# Binder design against the phosphocarrier protein HPr

The target is HPr, the phosphocarrier protein of the phosphotransferase system, from Brachyspira.

Target sequence: MTLTNVVTIKSKNGMHLRPAGVLSQISSKSAYSNIGIFLLYNGVRADAKSVFNIMGLGAFQGANLILEIEYEDGMENAAKEAEKELLDFFEEGYIYAEVPEED

Starting minibinder sequence: QVEVTPEEFERLKKFRIDLRNYVKENKERGVDLSPDVKEDLDLMYSILTKVLNGEKLSDEEKEAFEKIRENAKNQ

All structures and binding changes described here are computed predictions, not measurements.

1. Does pairing Asp40Leu with Asn71Ile in the binder improve binding, or is it a liability? It is a predicted liability, so the starting design remains the parent, the best design so far and the basis for the next variant. In the parent, Asp40 on helix 2 hydrogen-bonds to target Ser50 and rests against target Val51 and Phe52. Asn71 on helix 3 hydrogen-bonds to the backbone of target Met15 and Met55. With both replaced, the binder cannot be placed reliably on the target. Neither new side chain can form hydrogen bonds, which may explain the decline, but the effects of the two edits cannot be separated.

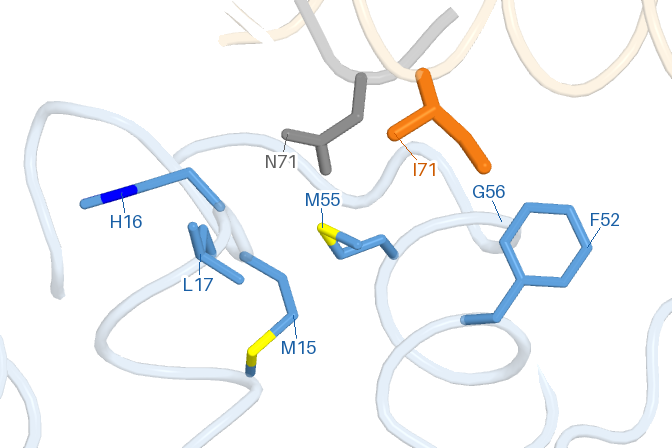
Binder edit Asn71Ile, with the old side chain in gray, the new one in orange, and target residues including Met15, His16 and Met55 in blue. These views use one predicted model apiece and draw its polar contacts as dashes; the text follows the consensus of the predictions, so the two can differ.

2. If you try Phe15Ala in the binder, what outcome would you anticipate? A decline in predicted binding, and the edit is dropped. The parent's Phe15, on helix 1, lays its ring against target Leu17 and Met55. Alanine offers only a methyl group, which probably leaves this hydrophobic patch poorly covered. The variant's position on the target is too uncertain for its new contacts to be described.

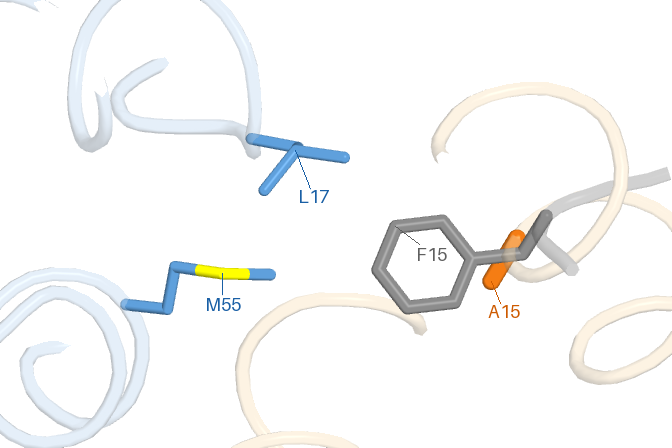
Binder edit Phe15Ala with target Leu17 and Met55.

3. How does binding shift, if at all, with Asp18Glu? It shows no real shift in the prediction, and the parent stays. Binder Asp18 on helix 1 forms a salt bridge with target Arg18. Glutamate carries the same charge on a longer side chain, but it loses that bridge and only grazes target His16 and Leu17. Meanwhile, binder Gln75 gains a contact with target His16. That contact, or the negative charge kept in the neighbourhood of the arginine, may soften the loss.

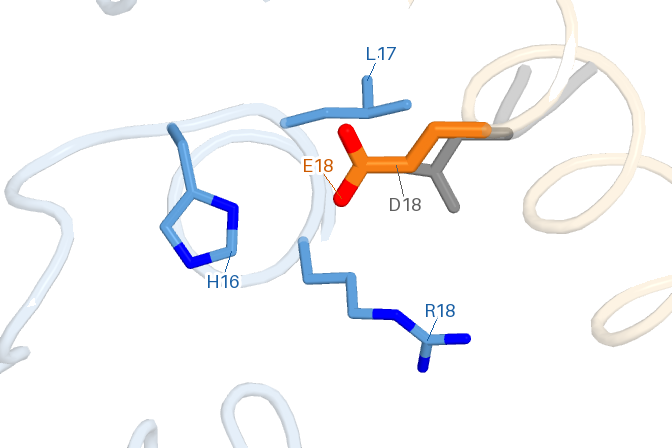
Binder edit Asp18Glu with target His16, Leu17 and Arg18.

4. Does Asn74Gln make the binder bind the target better? No, modelled binding stays about the same, and the edit is not kept. Near the end of helix 3, binder Asn74 hydrogen-bonds to the backbone of target Gly58. The longer glutamine simply leans on that glycine instead. The even trade suggests that this particular hydrogen bond matters little.

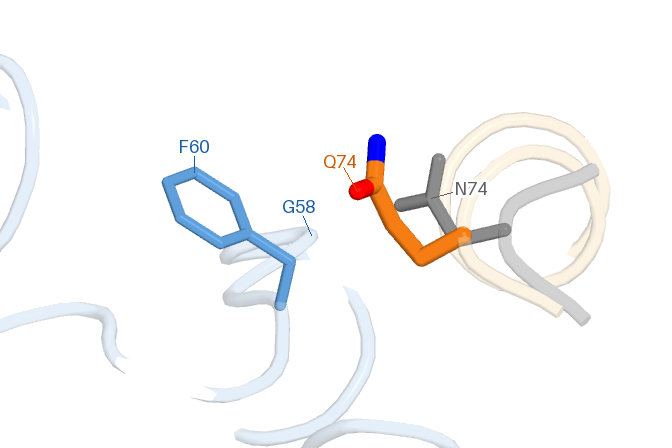
Binder edit Asn74Gln with target Gly58 and Phe60.

5. Is Tyr22Phe a favourable change for binding the target? Yes, it is predicted to be highly favourable, and this variant becomes the parent. Binder Tyr22 on helix 1 sits against target Leu17, Arg18 and Gly21. Without its hydroxyl, the ring keeps Arg18 and Gly21 and meets target Val22 in place of Leu17. A likely reading is that a wholly nonpolar ring fits better on this target helix, where glycine's lack of a side chain leaves room for close packing. The gain comes even though binder Asp40 loses its hydrogen bond to target Ser50.

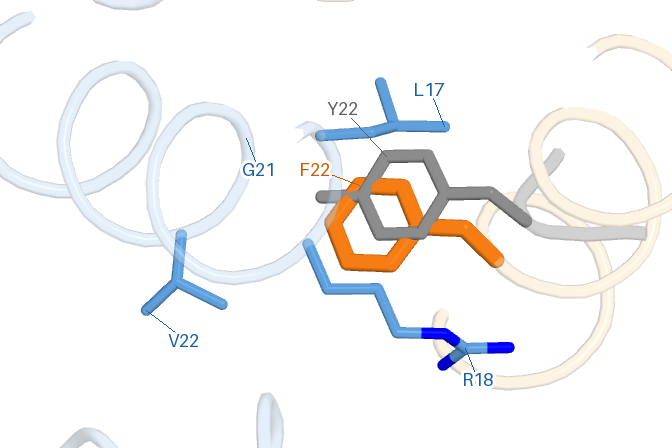
Binder edit Tyr22Phe with target Leu17, Arg18, Gly21 and Val22.

6. Would Asp36Gln together with Lys67Ile leave the design binding any differently from the parent? Yes, it is expected to bind more strongly, and both edits are carried forward. On helix 2, binder Asp36 only brushes target Ser28, whereas Gln36 lies along target Lys49 and hydrogen-bonds to its backbone. On helix 3, binder Lys67 touches target Phe52 and Gly56, whereas Ile67 meets the hydrophobic pair of Phe52 and Met55. Binder Asp18 also gains packing against target Arg18. Both new side chains seem suited to their surroundings, and either or both could supply the gain.

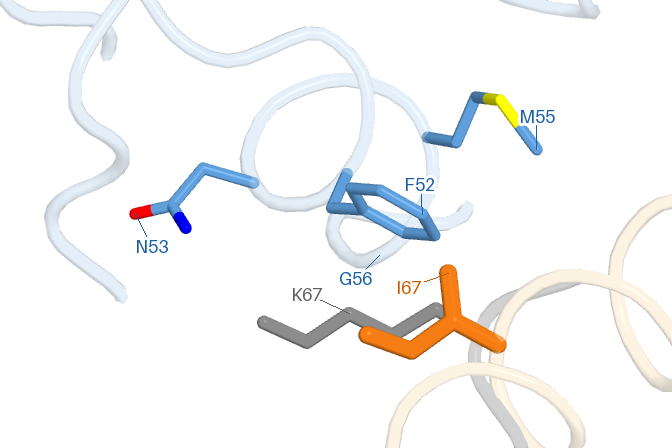
Binder edit Lys67Ile with target Phe52, Asn53, Met55 and Gly56.

7. Does combining Leu19Lys and Ile67Lys improve binding, or is it a liability? It is a severe liability in the prediction, and neither edit is kept. In the parent, Leu19 on helix 1 contacts target Leu17, and Ile67 covers target Phe52 and Met55. The variant puts a positive charge at both hydrophobic sites and has no dependable bound arrangement. Earlier parents accommodate Lys67, so the cost of burying a charge at binder position 19 is a reasonable suspect, although that edit is not tested alone.

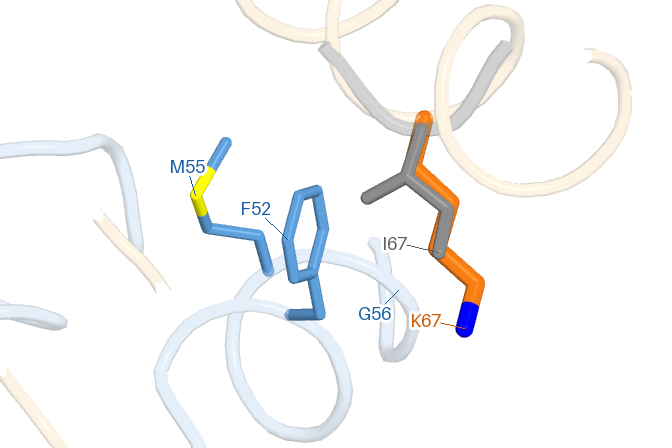
Binder edit Ile67Lys with target Phe52, Met55 and Gly56.

8. What would you anticipate for binding if you try Val37Ala? A large computed decline, so the parent keeps its valine. Binder Val37 on helix 2 nestles against target Ser24 and Gln25. Alanine makes only glancing contact with target Ser24 and Val51, and binder Asp40 also loses its packing on Val51. Removing two methyl groups probably leaves a gap that loosens the seating of helix 2. Even beside polar target residues, a small hydrophobic side chain can matter a great deal.

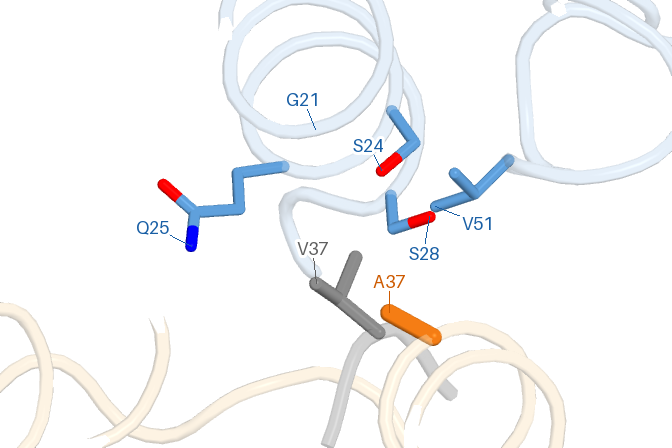
Binder edit Val37Ala with target residues including Ser24, Gln25 and Val51.

9. Which way, if any, does binding shift with Phe22Leu? Predicted binding shifts downward, and the edit is set aside. Binder Phe22 spans target Arg18, Gly21 and Val22, while leucine contacts target Leu17 and Arg18. Nearby, binder Asp18 loses both its salt bridge and its packing with Arg18. Being hydrophobic is apparently not enough at this position. The flat ring may both cover the target helix and help hold the arginine where the aspartate can reach it.

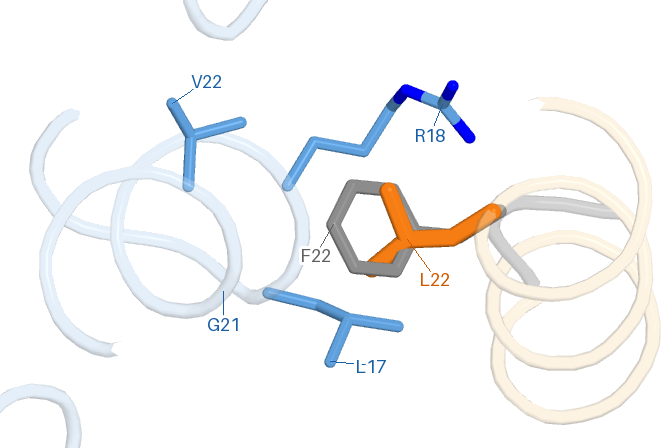
Binder edit Phe22Leu with target Leu17, Arg18, Gly21 and Val22.

10. Do Asp32Val and Ile67Val together make the design bind better? Yes, modelled binding goes up, and this variant is the new parent. Binder position 32 lies in the loop between helices 1 and 2, and its backbone hydrogen-bonds to target Gln25 with either side chain. Binder Val67 touches target Phe52 and Met55, just as isoleucine does. The unchanged contacts do not explain the gain, which could come from removing the loop's charge, trimming the helix 3 side chain, or both.

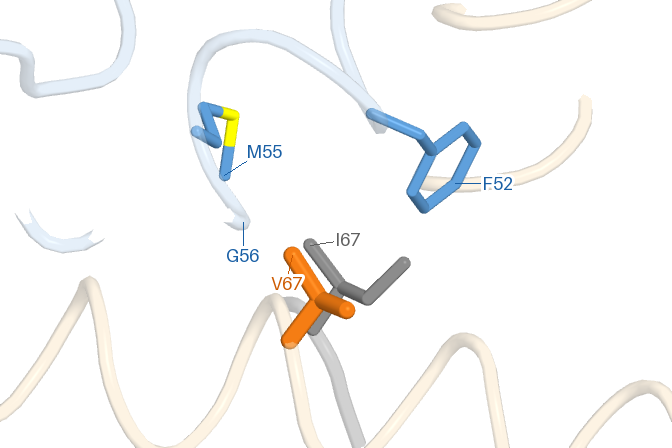
Binder edit Ile67Val with target Phe52, Met55 and Gly56.

11. Could you say whether Phe22Tyr with Arg29Lys is favourable for binding? The pair is predicted to be unfavourable, and the parent stands. Binder Tyr22 still lies on target Arg18 and Gly21, but it trades packing on target Val22 for hydrogen bonds to the backbone of Gly21 and Val22. Binder position 29, on helix 1, has no lasting target contact with either side chain. Elsewhere, binder Ser34 switches from packing to hydrogen bonding with target Ser28, binder Gln36 moves its packing from target Lys49 to Ser50, and binder Asp40 gains a hydrogen bond to the backbone of target Phe52. Added hydrogen bonds evidently do not guarantee improvement. Variant 5 points to the hydroxyl as the likelier cause, though Arg29Lys may contribute.

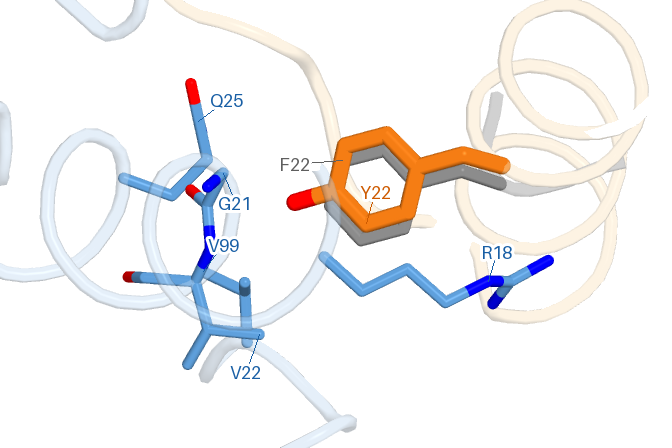
Binder edit Phe22Tyr with target residues including Arg18, Gly21, Val22 and Gln25.

12. Would Asp18Ala leave the design binding any differently from the parent? Yes, more weakly according to the prediction, so Asp18 stays. The binder's aspartate both lies against target Arg18 and forms a salt bridge with it. Alanine does neither and scarcely reaches target Leu17, while binder Phe22 also loses contact with Arg18. Since glutamate is tolerated in variant 3 even without the bridge, negative charge or some side-chain bulk may matter more here than one exact pairing.

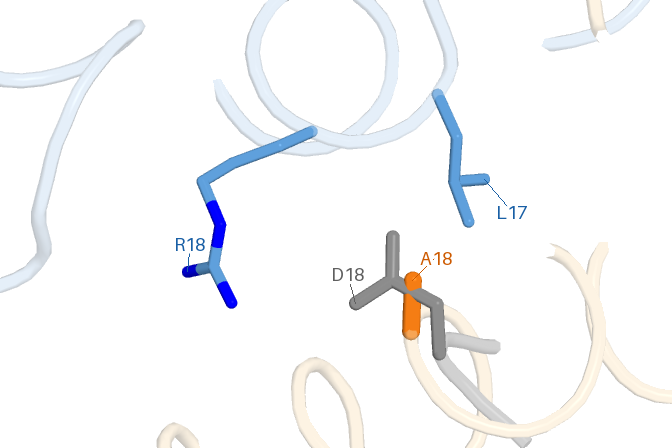
Binder edit Asp18Ala with target Leu17 and Arg18.

13. Does Glu3Lys with Val67Ile improve binding, or is it a liability? Neither; the computed effect is neutral, and the parent is unchanged. Binder position 3, in the loop at the start of the chain, makes no consistent target contact with either charge. At binder position 67, valine and isoleucine both meet target Phe52 and Met55, and they seem about equally suitable. This hints that Asp32Val helps in variant 10, provided Glu3Lys is not masking a difference here.

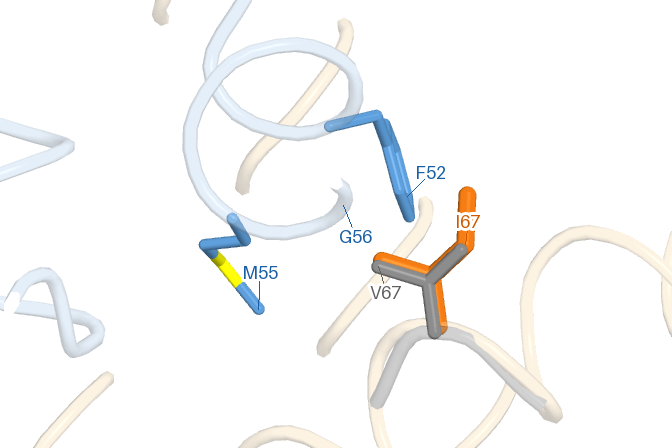
Binder edit Val67Ile with target Phe52, Met55 and Gly56.

14. If you try Asn26Leu, what outcome for binding would you anticipate? A predicted improvement, and the edit joins the parent. Neither asparagine nor leucine at this helix 1 position stays in contact with the target. The differences appear elsewhere: binder Met44 gains contact with target Leu17, and binder Leu33 loses contact with target Gln25. Leucine favours helices more than asparagine does and may adjust the binder's own packing, but the contacts give no direct explanation.

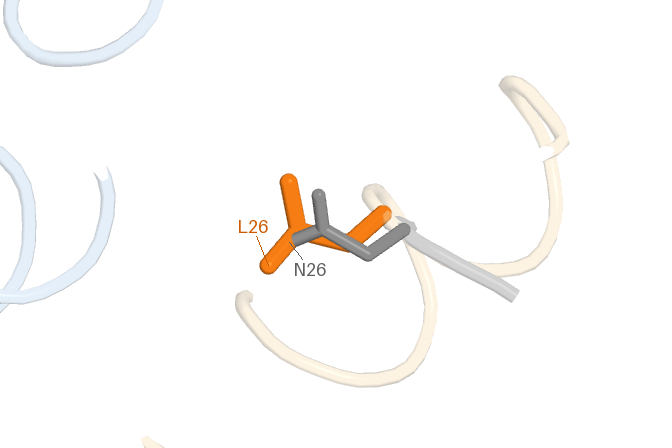
Binder edit Asn26Leu, with no target residue near enough to be drawn.

15. Can you tell how binding shifts, if at all, with Leu41Tyr? It is modelled to shift downward, and the edit is dropped. On helix 2 of the binder, both side chains touch target Val51. With tyrosine, however, binder Phe22 loses target Val22, binder Val37 loses target Ser24, and the backbone of binder Ser34 no longer hydrogen-bonds to target Gln25. In exchange, binder Gln36 meets target Ser50, and binder Asp40 hydrogen-bonds to that serine and to the backbone of target Phe52. The larger ring seems to lever the binder away from the target helix carrying Val22, at a cost the new contacts do not repay.

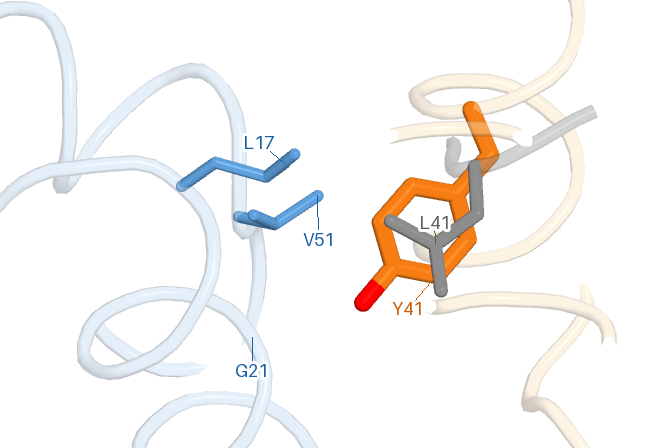
Binder edit Leu41Tyr with target Leu17, Gly21 and Val51.

16. Do Phe22Leu and Asp40Thr together make the design bind better? No, it is predicted to bind far worse, and neither edit is kept. Binder Leu22 again contacts target Leu17 and Arg18, giving up Gly21 and Val22. Binder Thr40 still touches target Val51 and Phe52 but lacks the aspartate's hydrogen bond to the Val51 backbone. Binder Leu43 loses target Phe52 and binder Met44 loses target Leu17, while binder Gln75 picks up target His16. Phe22Leu is harmful alone in variant 9, and the steeper fall here suggests an added cost from Asp40Thr, though the parents differ.

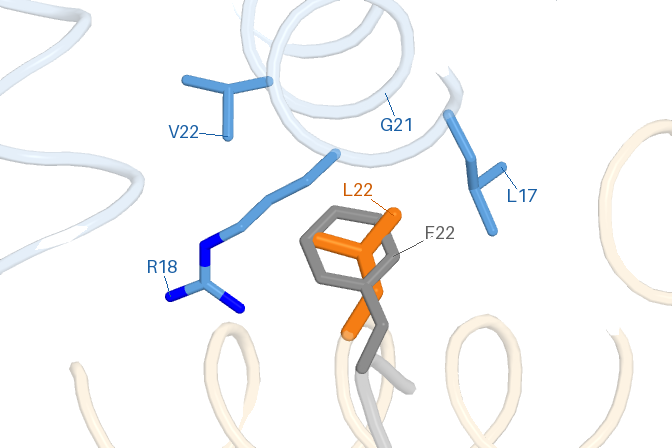
Binder edit Phe22Leu beside target Leu17, Arg18, Gly21 and Val22.

The best design overall is variant 14, which is predicted to bind far better than the start and has a confidently modelled interface. Relative to the start, it carries Tyr22Phe, Asn26Leu, Asp32Val, Asp36Gln and Lys67Val.

Final sequence: QVEVTPEEFERLKKFRIDLRNFVKELKERGVVLSPQVKEDLDLMYSILTKVLNGEKLSDEEKEAFEVIRENAKNQ

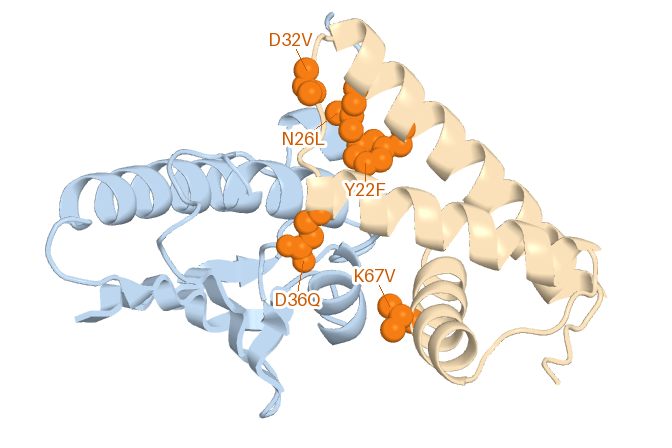
The whole final complex, with the target in pale blue, the binder in pale orange, and side chains that differ from the start as orange spheres.

Against this target, the predictions favour closely fitted nonpolar side chains on two surfaces. On the target helix running through Leu17 to Ser28, binder Phe15 and Leu19 cover Leu17, binder Phe22 lies over Arg18, Gly21 and Val22, and binder Val37 fills the space by Ser24 and Gln25. Single edits support phenylalanine over tyrosine or leucine at position 22, and argue against shrinking 15 or 37 to alanine. The second surface, target Val51, Phe52 and Met55, is covered by binder Leu41, Leu43, Met44, Ala64 and Ile68, with valine or isoleucine at 67.

Around that core, the predictions favour an acidic binder residue at 18, where aspartate joins binder Glu25 in pairing with target Arg18. The preferred design also hydrogen-bonds to target Gln25 through its loop backbone, and to the target backbone through binder Gln36, Asp40 and Asn71, although the evidence for those side chains and for Val32 comes from paired edits. Leucine at binder position 26 is favoured without a steady target contact. The predictions warn against tyrosine at 41 and alanine at 18 and, less certainly, against lysine facing the hydrophobic patches or giving up the hydrogen bonds at 40 and 71.